The target is a STAS domain-containing protein from Paracoccaceae, possibly one domain of it: MTVLALPDRIDLVAVSALHAALGPVTEGPTVIDASNVRHLGALGVQLLVSAALSARASGHSLTITPRSAAFDEALDRFGMTLDDLQNTEAA

The starting design is a 94-residue minibinder: SSLKDALKAAVKKAEKELKKLPDVKKEADKAVKEIKKIIKDTIGEDSDDDDLVVEAMAKIADYLDDGVENGSIPRKIWSAFRPPFVAVLPLYLN

Co-folded model of the target and the binder:
Amino acid sequence: MTVLALPDRIDLVAVSALHAALGPVTEGPTVIDASNVRHLGALGVQLLVSAALSARASGHSLTITPRSAAFDEALDRFGMTLDDLQNTEAA
Amino acid sequence: SSLKDALKAAVKKAEKELKKLPDVKKEADKAVKEIKKIIKDTIGEDSDDDDLVVEAMAKIADYLDDGVENGSIPRKIWSAFRPPFVAVLPLYLN
């Protein structure tokens, strides 16, 4: 099981580090701690969707907990749900 | 690079879907034009550096964020860009 803490701002600088850190989603269960997130933009959403798709394809769970209010507000702004970014069924 | 080609193909795929939405044509044409300009200004025609492609993707995301937040980019336009751009990221993550 891998626990990954998201930075407060998911921007261009953070994307490179998150790319490397999200590799384990194909190897085992991952829990993403989004409690420190103060800004989630379109790039971060796309990255997290891609990670969820990779975890699902590999048969591993991906959950995002805990979450900041800013994280949840961003999902609502983009018209998305938490389930769009998670994989709670492991194969 | 394959990442640069994938990004350009994603924009073209979104542009094709946006042509099916005549009620937002002006907004869609502007968004496509600005995104293509970001790609050209950030990556250039002669470079295929993957770091520059990622930078272009981040700038495109910032542009879309601002537009969705202030209402200048309707959600149906954002929705046209999301699926093809999500498809590009696995190439970068791998």

The site centres on a target helix bearing Ala42, Leu43, Gln46, Val49 and Ser50, flanked by Leu12 and His19 and by Arg77 and Phe78. The binder meets it with helices 3 and 4. All structures and effects on binding described here are computed rather than measured.

## Step 1: Y92H

With Y92H, the binder is expected to bind less tightly. Tyr92 in helix 4 only grazes target Val15, yet the histidine variant cannot be placed reliably. So marginal a contact does not explain the loss.

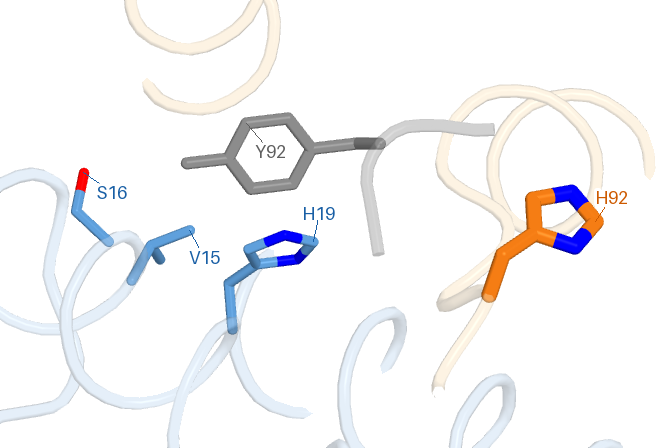
Y92H laid onto the earlier pose, with the old side chain in gray, the new in orange and target Val15, Ser16 and His19 in blue. The close-ups each come from a single predicted structure, whose polar contacts are dashed; only those that persist from model to model count as bonds in the text.

## Step 2: L93F

It would seem that L93F leaves predicted affinity lower. Leu93 in helix 4 rests against target His19 and hydrogen-bonds to it through the backbone. Phenylalanine yields no dependable pose, perhaps because its rigid ring fits poorly.

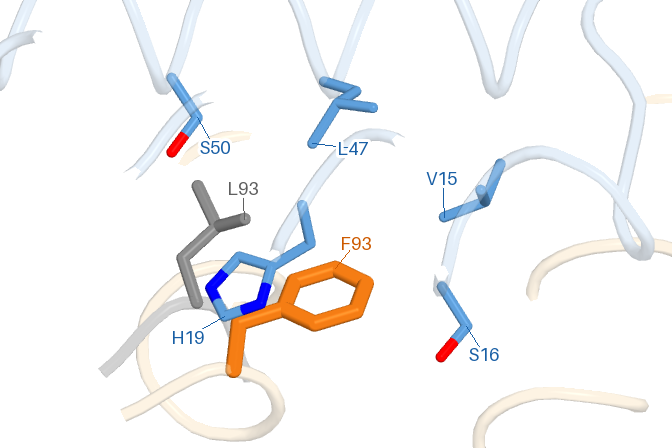
L93F beside target Val15, His19 and Leu47.

## Step 3: V86H

Under V86H, the modelled interface becomes weaker. Val86 in helix 4 sits against target Gln46 and Val49. The larger, more polar histidine probably suits this central spot badly, and the binder's placement becomes uncertain.

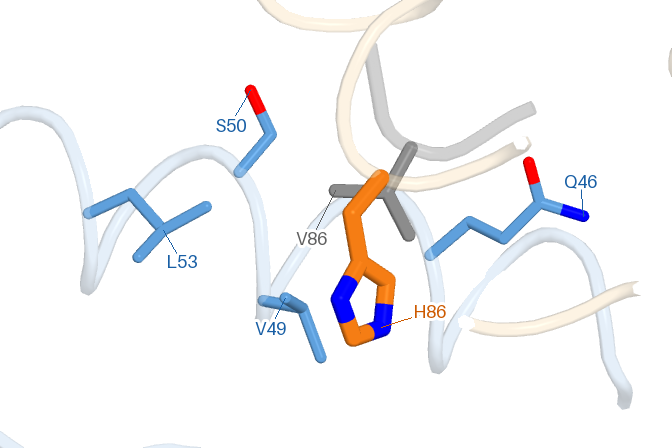
V86H beside target Gln46, Val49 and Ser50.

## Step 4: D65Y

With D65Y, the complex is predicted to form less readily. Asp65 in helix 3 lies against target Gly41 and hydrogen-bonds to the Ala42 backbone, as aspartate often does at the start of a helix. Tyrosine presumably cannot copy this, and no trustworthy pose emerges.

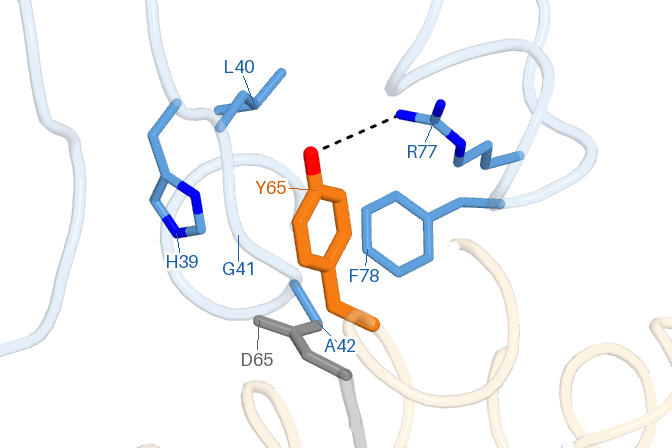
D65Y beside target His39, Gly41 and Ala42.

## Step 5: F85H

When F85H is present, the binder's hold is expected to loosen. Phe85 in helix 4 merely brushes target Gln46, but the variant has no well-defined pose. The hydrophobic ring may support the binder's own packing.

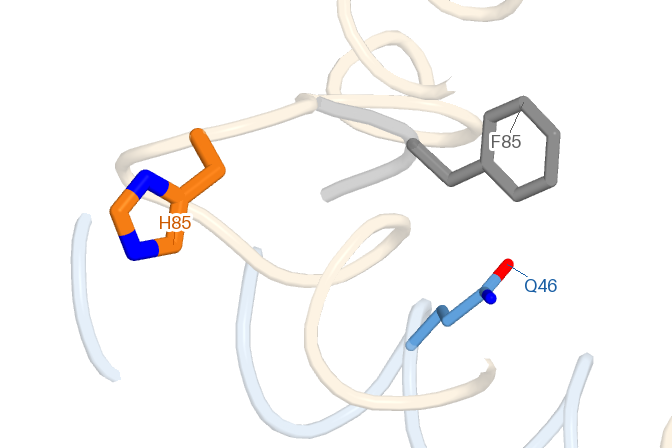
F85H laid onto the earlier pose, near target Gln46.

## Step 6: D65L+F85I

With D65L+F85I, the binder is predicted to bind less tightly. Leucine cannot make Asp65's hydrogen bond to target Ala42, and isoleucine replaces the ring near target Gln46. The pose is unreliable, and the two effects cannot be separated. The starting design remains the current lead.

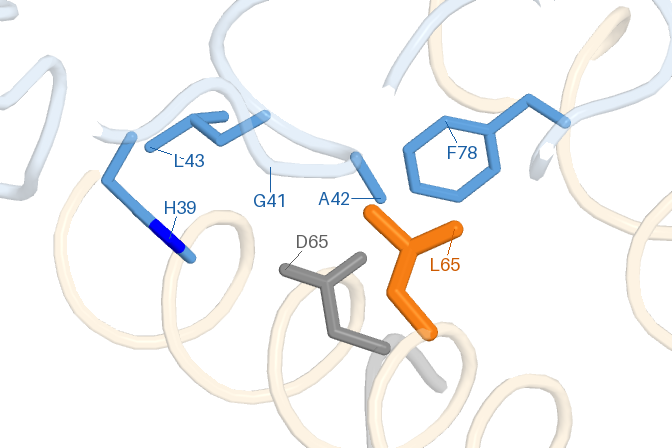
D65L laid onto the earlier pose, near target Gly41 and Ala42.

## Step 7: A61N

A61N appears to leave computed affinity higher. Ala61 in helix 3 touches target Ala42 and Leu43. Asparagine keeps the Leu43 contact and hydrogen-bonds to target Gln46, plausibly adding a polar link without much bulk. Binder Arg75 also gains a salt bridge with target Asp76. This variant becomes the current lead.

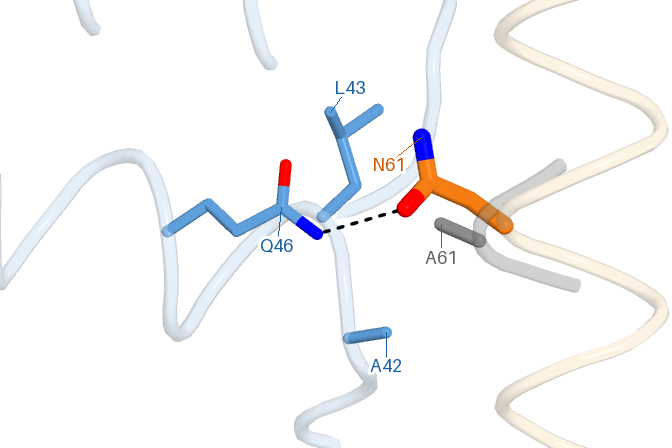
A61N beside target Ala42, Leu43 and Gln46.

## Step 8: R82L

Under R82L, the interface is predicted to become stronger. Arg82 in helix 4 contacts target Met80, whereas leucine reaches both Met80 and Gln46. An uncharged side chain likely suits this largely hydrophobic patch better. The substitution is carried forward.

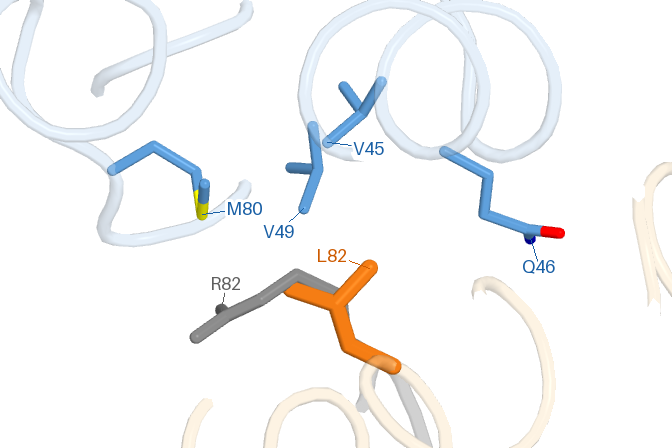
R82L beside target Val45, Gln46, Val49 and Met80.

## Step 9: P90R

With P90R, the complex is expected to form far more readily. Pro90 in helix 4 scarcely reaches target His19 and Ser50. Arginine lies along Ser50 and hydrogen-bonds to its backbone, its side chain and target Ser54. Binder Leu82 and Leu89 also gain contacts with target Val49 and Leu43, respectively. P90R joins the current lead.

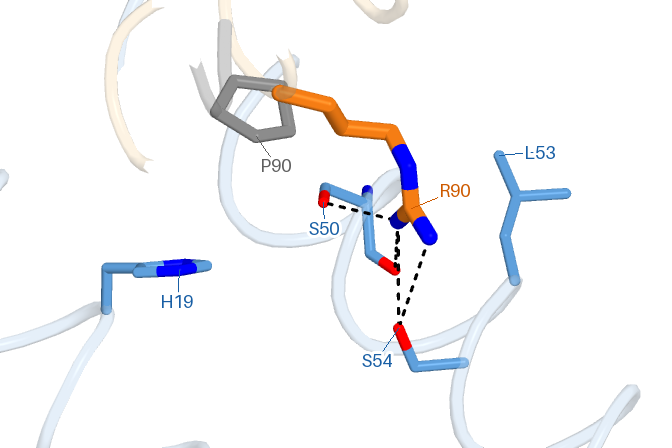
P90R beside target Ser50, Leu53 and Ser54.

## Step 10: N61A+W78F

With N61A+W78F present, the binder's predicted hold stays about the same. Position 61 loses its hydrogen bond to target Gln46. Binder position 78, in helix 4, loses target Val45 but keeps target Ala42 and Phe78. The substitutions may both be minor here or may offset each other. Neither is adopted at this step.

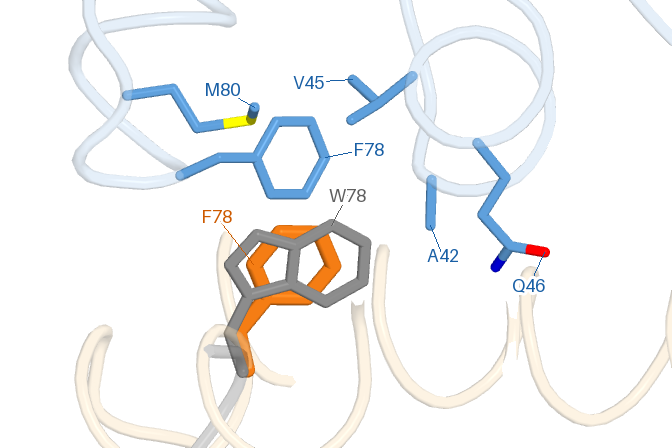
W78F beside target Ala42, Val45 and Phe78.

## Step 11: V54W+L64V

With V54W+L64V, the binder is expected to bind less tightly. In helix 3, Trp54 adds target Val15 to the existing Leu12 contact, and Val64 meets target Ala42 more fully than leucine does. Binder Asp65, Trp78 and Leu93 each lose a contact, however, suggesting an unfavorable shift in fit. The pair is dropped.

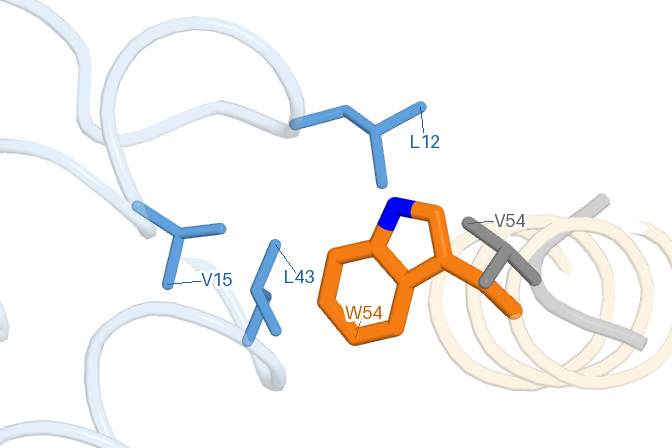
V54W beside target Leu12, Val15 and Leu43.

## Step 12: N61Y

It would seem that N61Y leaves predicted affinity far lower. Tyrosine still touches target Leu43 and hydrogen-bonds to Gln46, but trades packing against Ala42 for packing against Gln46. Since alanine and asparagine are both accommodated, bulk is the likely problem.

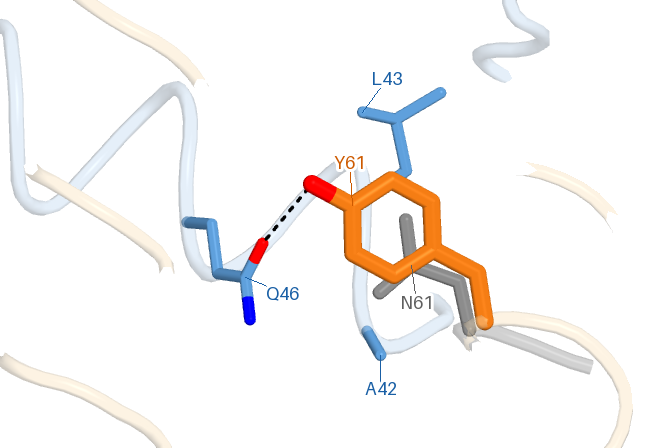
N61Y beside target Ala42, Leu43 and Gln46.

## Step 13: F85I+R90I

Under F85I+R90I, the modelled interface becomes much weaker. Ile85 meets target Gln46 more fully than phenylalanine does, and Ile90 still touches target Ser50, but the hydrogen bonds to Ser50 and Ser54 vanish. Their loss is a plausible cause, although F85I may contribute.

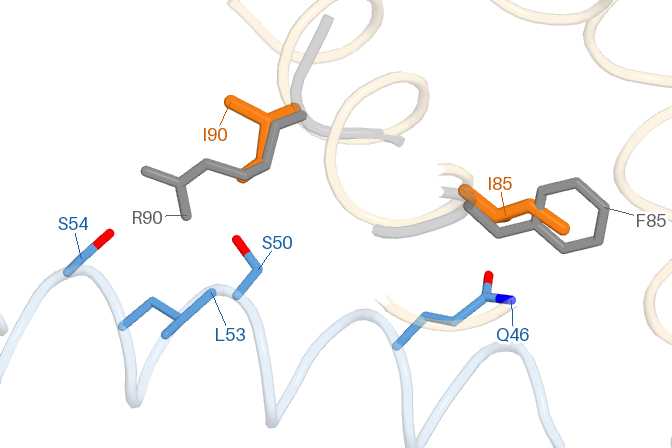
F85I+R90I beside target Gln46, Ser50 and Ser54.

## Step 14: V68D

With V68D, the complex is predicted to form far less readily. Val68 in helix 3 nestles against target Arg77 and Phe78. Aspartate keeps both contacts and adds a salt bridge to Arg77, which probably fails to repay the cost of burying a charge beside an aromatic ring.

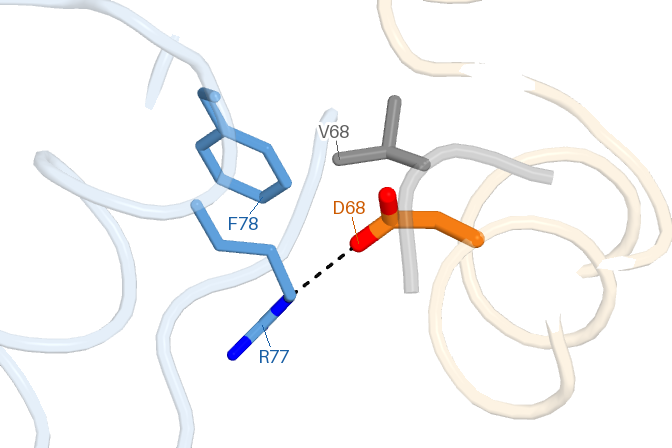
V68D beside target Arg77 and Phe78.

## Step 15: L93M

When L93M is present, the binder's hold is expected to change little. Leucine contacts target Ser16 and His19, while methionine contacts Val15, His19 and Leu47. A flexible hydrophobic chain seems an even exchange, and the current lead keeps leucine.

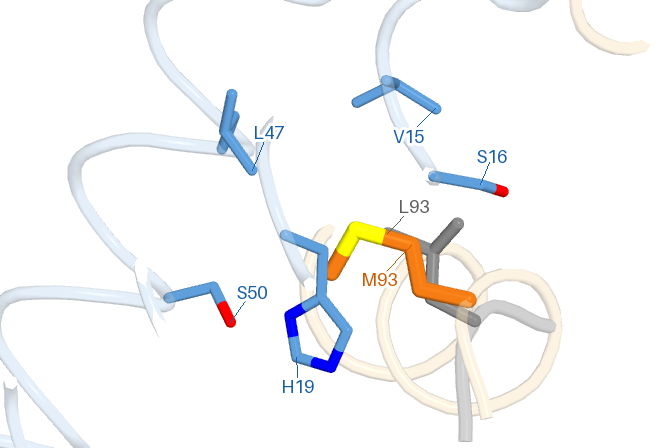
L93M beside target Val15, Ser16, His19 and Leu47.

## Step 16: V88P+R90P

With V88P+R90P, the binder is predicted to bind far less tightly. Val88 has no consistent target contact, while Arg90 supplies the hydrogen bonds to target Ser50 and Ser54. The pair removes that arginine and may distort helix 4, and the variant cannot be placed with confidence.

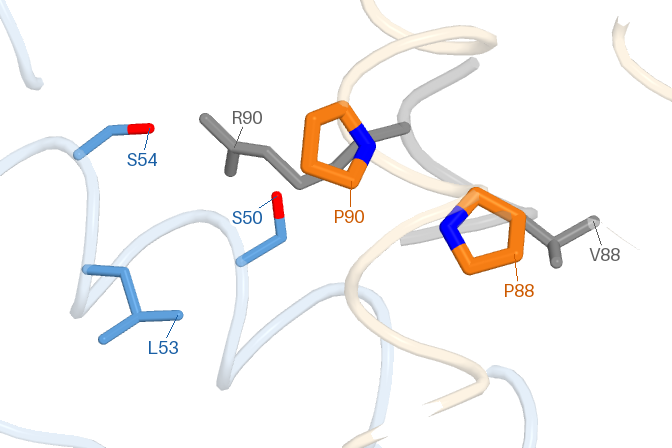
V88P+R90P with target Ser50, Leu53 and Ser54.

## Step 17: R75K+W78F

R75K+W78F appears to leave computed affinity higher. Lys75 in helix 4 keeps arginine's contact with target Gly79 and adds a hydrogen bond to the Asp76 backbone. Binder Phe78 preserves tryptophan's contacts with target Ala42, Val45 and Phe78, and binder Leu82 gains target Val45. Neither substitution is tested alone, so the gain belongs to the pair, and both are carried forward.

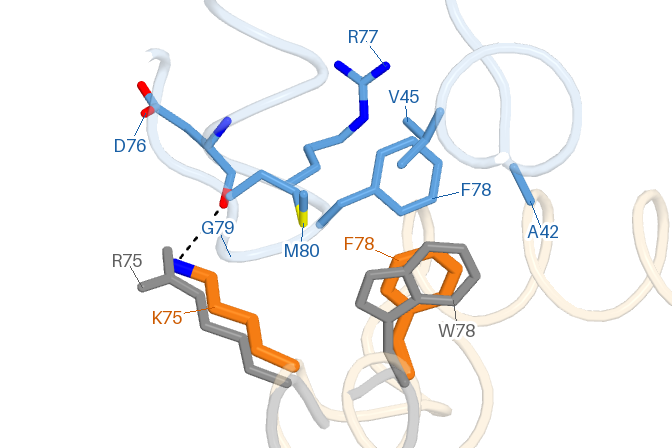
R75K+W78F beside target Val45, Asp76, Phe78 and Gly79.

## Step 18: L93F

Under L93F, now made in the current lead, the predicted interface becomes weaker. The ring keeps target Val15 and His19 and exchanges Ser16 for Leu47. Methionine reaches the same residues without penalty, so the ring may be disturbing its neighbours: binder Leu89 loses target Leu47, and binder Asn94 loses its hydrogen bond to His19.

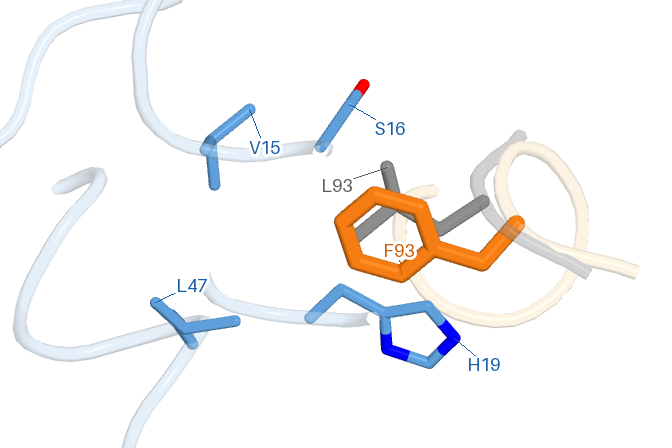
L93F beside target Val15, Ser16, His19 and Leu47.

## Step 19: A58S+N94D

With A58S+N94D, the complex is expected to form about as readily. Position 58 in helix 3 still touches target Leu12, and the terminal residue 94 still hydrogen-bonds to target His19. The current lead is unchanged.

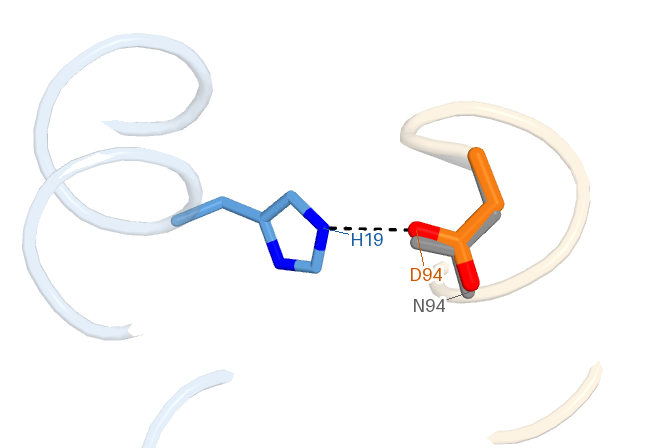
N94D beside target His19.

## What the target favors

The best design carries A61N+R75K+W78F+R82L+P90R and is predicted to bind far better than the start, with a confidently modelled interface: SSLKDALKAAVKKAEKELKKLPDVKKEADKAVKEIKKIIKDTIGEDSDDDDLVVEAMAKINDYLDDGVENGSIPKKIFSAFLPPFVAVLRLYLN

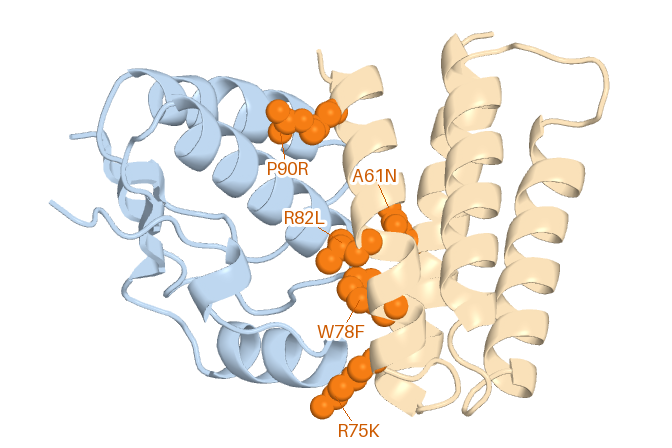
The final complex, with the target in pale blue, the binder in pale orange and side chains that differ from the start as orange spheres.

The predictions favor a hydrophobic centre with hydrogen bonds around it. On binder helix 4, Phe78, Leu82, Val86 and Leu89 cover the target helix from Ala42 to Ser50. Arg90, which brings the largest single gain, bonds to target Ser50 and Ser54. Lys75 is favored together with Phe78, and position 93 takes leucine or methionine against target His19.

On binder helix 3, the predictions favor a compact residue at 61, such as asparagine bonding to target Gln46, aspartate at 65 against the target Ala42 backbone, and nonpolar valine at 68 against target Arg77 and Phe78.

They disfavor aromatic rings at binder positions 61, 65 and 93, histidine at 85, 86 and 92, a negative charge at 68, and combinations that remove Arg90. An added contact, even a salt bridge, need not improve predicted binding if the side chain is too large or too polar for its surroundings.